User: The target is an EndoU domain-containing protein from the Terrabacteria group.

Target sequence: MNTKGSGTSVSNFALVHSNEGAFTRSQTRENGKMVIKLRLNNGGHGQKGLELLDKYGIKYNIVKIYPNGVRIGNVPNHKERSKQKGTGQSWFPKSWTEKDIRHAGEHVAGLKSNRHVPDGKTIYGVYKGVRVGVKRTYGKIATVFPDADQSSVIKRRHRK

Starting minibinder: MDKKLIKKLDKGIDEIADDAEKKDKKGVAHDIYMIAQHLKTPEEKKLFLKLTKEKLKNPEIAKKFKIGFKNPKDDNYEERLEKFMKKMLK

Computed backbone of the complex, before any changes:
Amino acid sequence: MNTKGSGTSVSNFALVHSNEGAFTRSQTRENGKMVIKLRLNNGGHGQKGLELLDKYGIKYNIVKIYPNGVRIGNVPNHKERSKQKGTGQSWFPKSWTEKDIRHAGEHVAGLKSNRHVPDGKTIYGVYKGVRVGVKRTYGKIATVFPDADQSSVIKRRHRK
Amino acid sequence: MDKKLIKKLDKGIDEIADDAEKKDKKGVAHDIYMIAQHLKTPEEKKLFLKLTKEKLKNPEIAKKFKIGFKNPKDDNYEERLEKFMKKMLK
């Protein structure tokens, strides 16, 4: 019996998740009125994800932009506490398309060193000058995101 | 009302069907799991189940799900599919 390695394809909803994000709906009471609000639940690492934050009126902060275009920051009303402050949220360079994100995920998941890494653990690789993280669920790519720490792929001026 | 979501779900159900045809149990679970992350309310979960049922009216889609969800003891693949989806949506 031959067991295959982990999958390298990105499903349609895994791509939507990574690029646009998954949003949760909550109801809150404000001055006796019921108000429906959206929160970013996870994902949303593409430029489309930022555009959706703007469209939904969700505040976000870009704290740093790396030379390779990766942006890091936070989303104060994010469902995950680690993304609410500091630099817990990352976004691919503005120029990256949905196709670039898909190819980045496929590339990283296809690296031999990443072949047998368990579900839920982040695997890493470099694509188009960006350090990219990937997480698998059920053996397939679930999330593709830029690492919040791009220092390893930013060229240093002359060796010191 | 939710026309954008319906279009995404339609495409997602096709992906589930394709993985079922390949007998890729992990792929089926993956597809449903990823869809579930985008269902914000119980109503949207019911919509997903309803749209899947509607897709089974297409013989080509039904064949794919039958391959992935058949059981030697009986042929009620629709019930097995629905139970599996409900489990994943909890």

The structures and binding outcomes here are all predictions, with no measurements behind them.

What do the binder swaps E15→V, H30→A and Q37→L do?

Reply: This design is expected to be a much weaker binder, and it cannot be placed reliably on the target. In the starting binder, E15 on helix 1 hydrogen-bonds to the backbone of target N12, while H30 on helix 2 bonds to target S11 and the backbones of T137 and I141. Valine and alanine side chains cannot make these bonds, which probably matters more than replacing the peripheral Q37. The starting binder remains the working design.

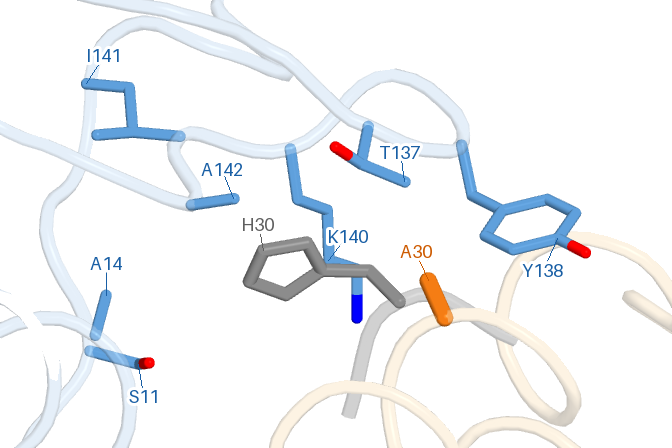
H30→A near target S11, T137 and I141, with the old side chain gray, the new one orange and target residues blue. These views use one predicted model apiece and draw its polar contacts as dashes; the text follows the consensus of the predictions, so the two can differ.

User: What about Q37→K with K40→R?

Reply: The pair is expected to enhance affinity. Binder position 40, in a loop, trades target T24 and L38 for F23, whose aromatic ring may suit arginine's long, flat-tipped side chain. Binder K37 only grazes the target, and binder K4 is no longer near the like charge of target K55. Neither swap can be credited alone, and both enter the working design.

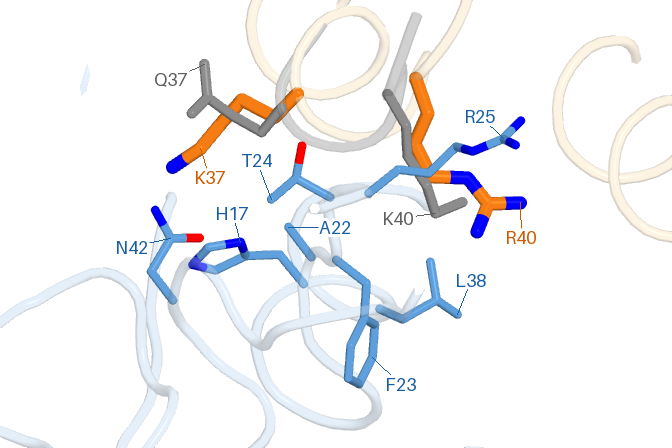
K40→R and Q37→K with target H17, F23, T24 and N42.

User: How does a design with K8→P, L9→F and R40→W fare?

Reply: The modelled interface deteriorates. Binder position 8 loses its salt bridge to target E20 and its contact with V16, and proline may also distort helix 1. The tryptophan lies against target T24 instead of F23, while the phenylalanine meets target F13 as leucine does. The swaps are dropped.

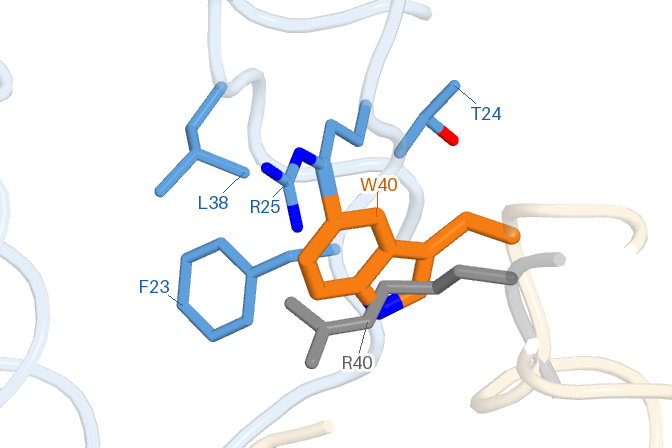
R40→W beside target F23, T24, R25 and L38.

User: And K8→M with R40→K?

Reply: These are predicted to destabilize the complex greatly, so neither stays. Methionine cannot form the salt bridge to target E20 and finds no lasting contact, while the lysine returns from target F23 to T24. Binder E15 also loses its bond to target N12, and binder D19 its salt bridge to target K140, suggesting that helix 1 loosens along its length.

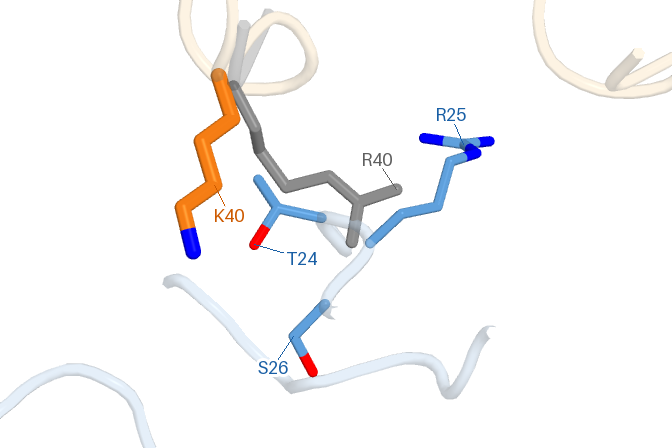
R40→K near target T24, R25 and S26, with the old binder overlaid on the new pose.

User: What happens with E15→P, H30→F and I35→R?

Reply: A large drop in affinity is expected, and no dependable bound arrangement emerges. The hydrogen-bonding side chains at binder positions 15 and 30 are gone again, proline interrupts a helix, and a charge replaces the isoleucine lying against target F13. Any of these could contribute. The working design is unchanged.

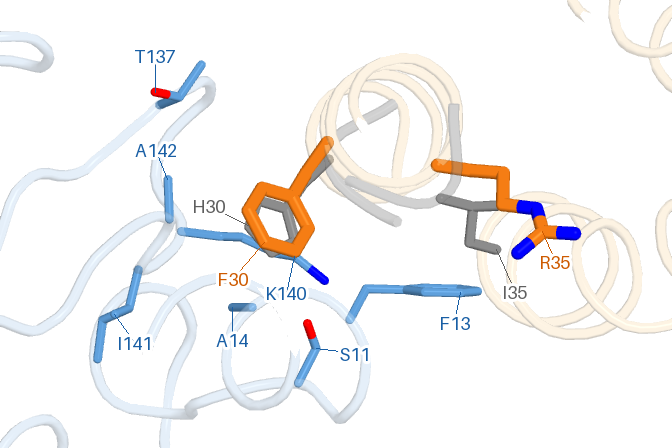
H30→F and I35→R with target S11, F13, T137 and K140.

User: What does K8→R do alone?

Reply: This design is expected to be a much stronger binder and becomes the working design. Like lysine, arginine rests on target F13 and V16 and forms a salt bridge with E20, so the contacts alone do not explain the gain. Its broad guanidinium group may pair with the glutamate in a better geometry.

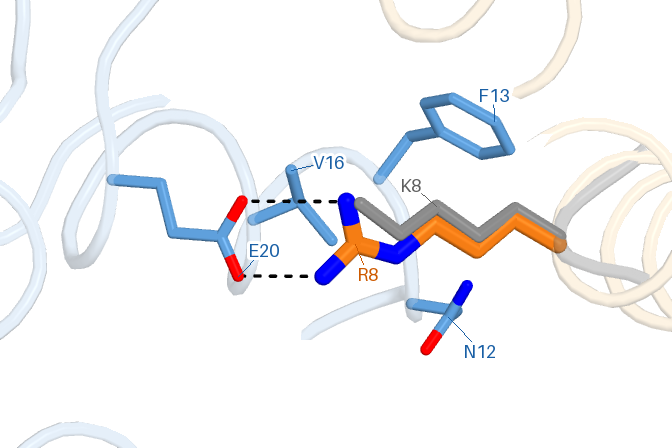
K8→R among target N12, F13, V16 and E20.

User: How about A29→I, Y33→S and R40→G?

Reply: Together they are expected to reduce affinity and are not kept. Binder Y33 covers target T137 and Y138, whereas serine scarcely reaches Y138, and glycine has no side chain to offer target F23. The isoleucine still meets target Y138, but binder H30 exchanges its bond to target S11 for another to T137. Lost packing is a plausible cause.

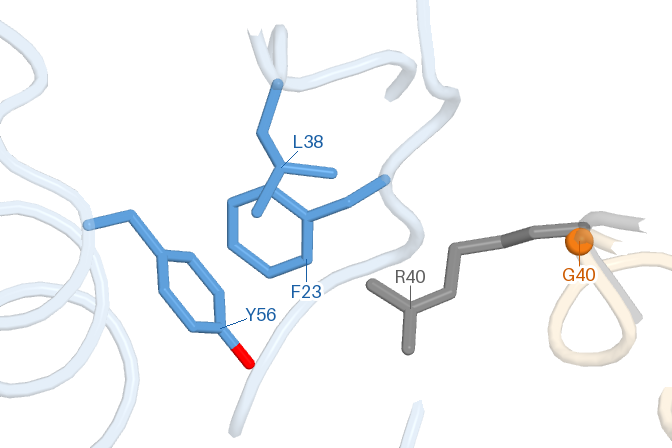
R40→G near target F23, L38 and Y56.

User: What comes of K4→D, K26→V and R40→V?

Reply: The modelled interface deteriorates sharply. Aspartate removes a positive charge near target K48, and binder V26 retains contact with target Y138. However, binder V40 sits on target T24 instead of F23, and binder L9 leaves target F13. These losses may outweigh any relief from repulsion, and the working design stands.

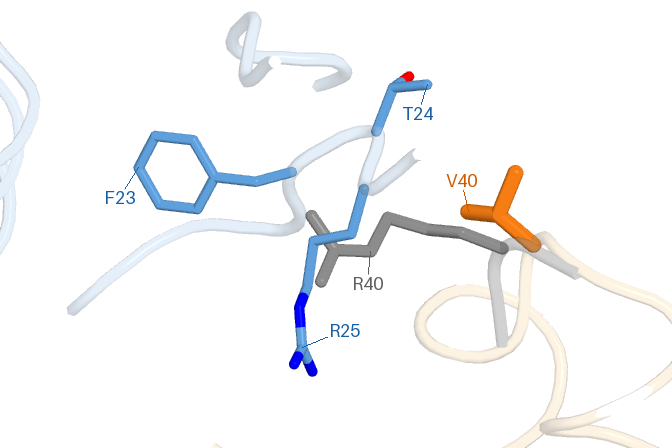
R40→V with target F23, T24 and R25, the old binder superimposed on the new pose.

User: And a design carrying R8→I, K11→R and A29→L?

Reply: It is expected to be a far weaker binder and is set aside. Isoleucine still touches target F13 but gives up V16 and the E20 salt bridge. Binder position 11 leaves target N12 and only brushes V16, while the leucine stays on target Y138. The whole binder shifts, and new contacts with target R25, N41 and N42 apparently fail to compensate.

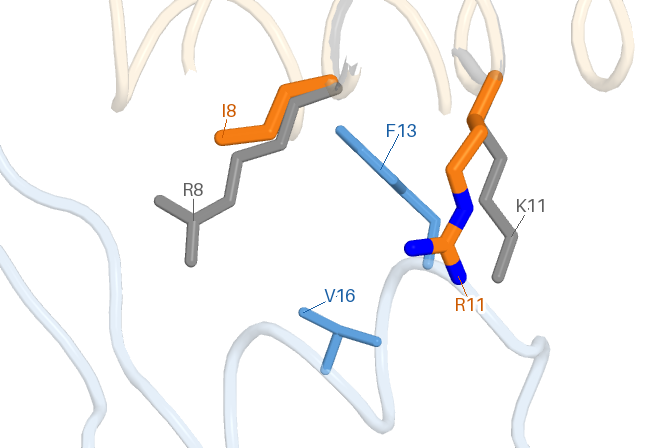
R8→I and K11→R near target F13 and V16, with the old binder laid over the new pose.

User: What about D19→Y, M34→Y and M88→R?

Reply: They are predicted to destabilize the complex severely. Binder position 19 trades its salt bridge with target K140 for simple packing, and position 88, on helix 5, loses target Y138. Binder Y34 meets the same target residues as methionine, F13, A14, H17 and A142, though a rigid ring may fit them less comfortably. None is carried forward.

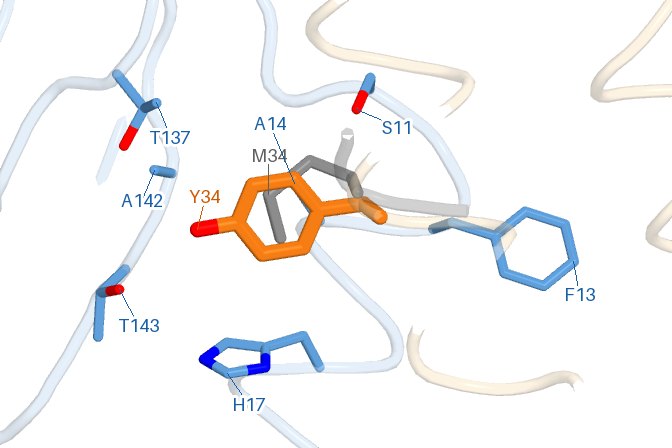
M34→Y among target F13, A14, H17 and A142.

User: What is the effect of M88→W by itself?

Reply: Predicted affinity is essentially unchanged. Tryptophan lies against target Y138 as methionine does, while target K140 switches its salt bridge from binder D24 to D31 and binder H30 loses touch with target Y138. Extra bulk seems to bring no net benefit, and the working design keeps M88.

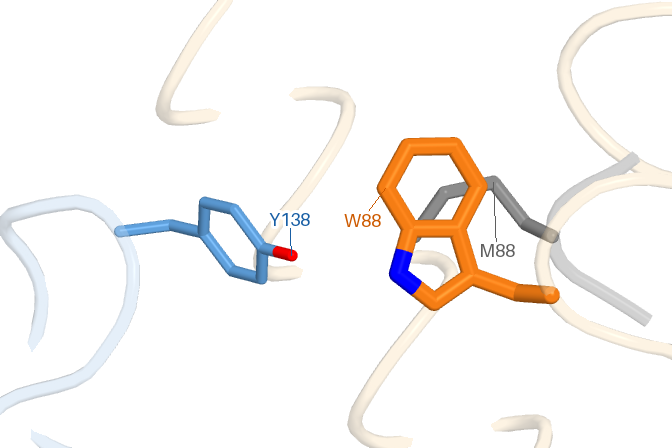
M88→W beside target Y138.

User: How do E15→D, D31→N and K37→R turn out?

Reply: This combination is expected to reduce affinity. The arginine gains a hydrogen bond to target N42, and the asparagine remains marginal. Aspartate keeps glutamate's charge but seems too short to hold the backbone bond to target N12. Binder D19 also loses its salt bridge with target K140. The swaps are discarded.

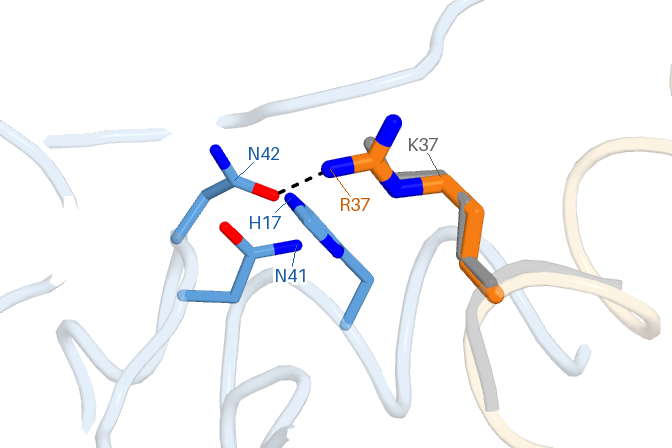
K37→R with target H17, N41 and N42.

User: What about G12→S, I35→T and R40→M?

Reply: The modelled interface improves, and all three join the working design. Binder S12 reaches target F13, which glycine does not steadily touch, and binder T35 preserves contact with that ring. Methionine holds target F23 and adds R25, perhaps because a neutral chain sits more easily beside that positive residue. Target K140 also pairs with binder D31 in place of D24. The swaps' separate contributions are unknown.

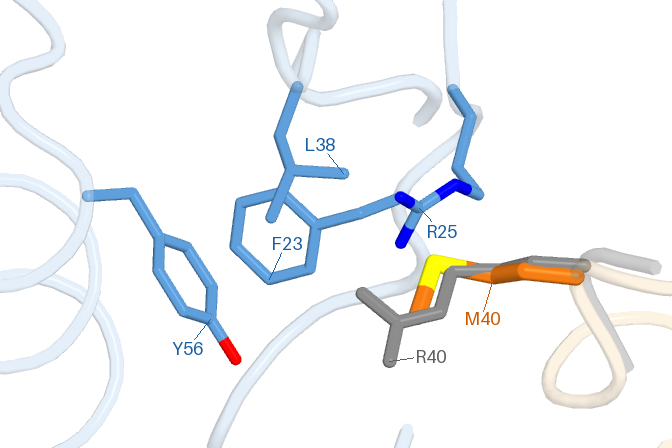
R40→M near target F23, R25, L38 and Y56.

User: And E15→M alone?

Reply: It is expected to reduce affinity greatly, so E15 stays. Methionine still lies against target S11 and N12 but loses the hydrogen bond to the N12 backbone. Binder L9 also leaves target F13, and target K140 returns from binder D31 to D24. With only one swap involved, this suggests that filling the space cannot replace glutamate's polar tip.

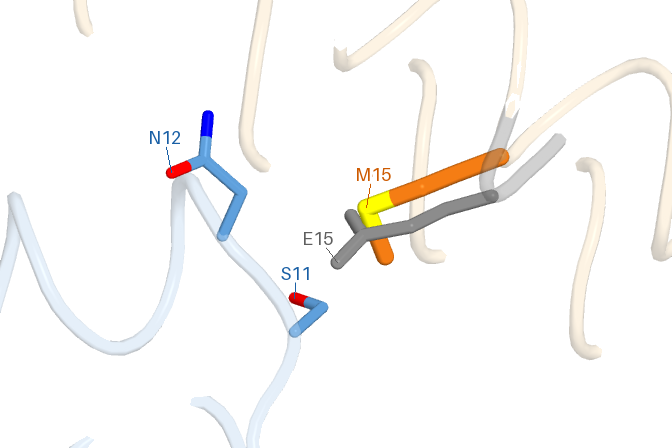
E15→M beside target S11 and N12.

User: What do L5→Y and H38→N do?

Reply: A much weaker binder is expected, and neither swap is kept. Binder H38 nestles among target F13, V16, H17 and A22, whereas the smaller asparagine retains only F13. The tyrosine makes fuller contact with target F13 than leucine does, so losing the histidine ring is the likelier cause, though the pair leaves this unproven.

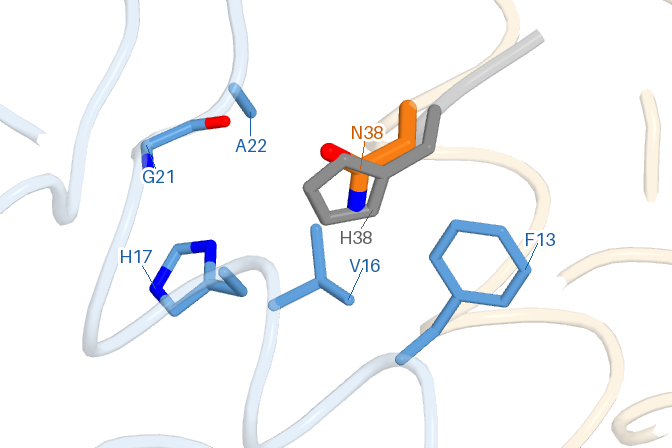
H38→N among target F13, V16, H17 and A22.

User: Which design is best overall, and what does this target want?

Reply: The best carries K8→R, G12→S, I35→T, Q37→K and K40→M relative to the start. It is expected to be a much stronger binder, and its interface is modelled with confidence.

Final sequence: MDKKLIKRLDKSIDEIADDAEKKDKKGVAHDIYMTAKHLMTPEEKKLFLKLTKEKLKNPEIAKKFKIGFKNPKDDNYEERLEKFMKKMLK

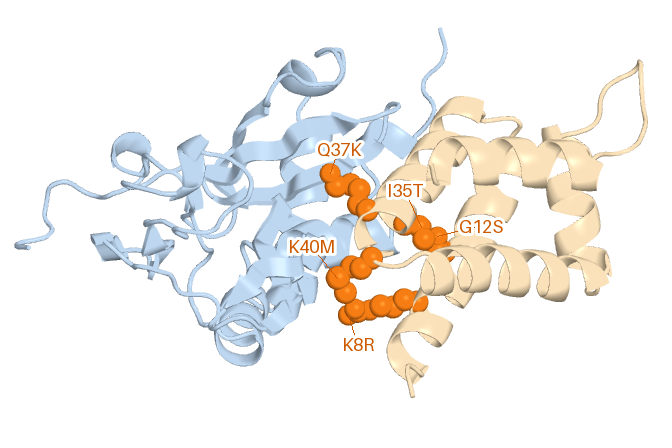
The final complex, with the target pale blue, the binder pale orange and side chains that differ from the start as orange spheres.

The predictions favor a binder that surrounds target F13, here through positions 8, 9, 12, 34, 35 and 38, and adds well-placed polar contacts. The clearest preferences, each from a lone swap, are arginine at 8, paired with target E20, and glutamate at 15, reaching the backbone of target N12.

Combined swaps point more tentatively to a hydrogen-bonding histidine at binder position 30, a flexible methionine at 34, histidine at 38, an acid at 19 for target K140, and a long side chain at 40 that reaches target F23. Target Y138 appears to suit tyrosine at binder position 33 and a nonpolar partner at 88, either methionine or tryptophan.

The predictions disfavor designs that remove the charge at binder position 8, shorten or neutralize E15, put proline in helix 1, or trim the side chains at 30, 33, 38 or 40.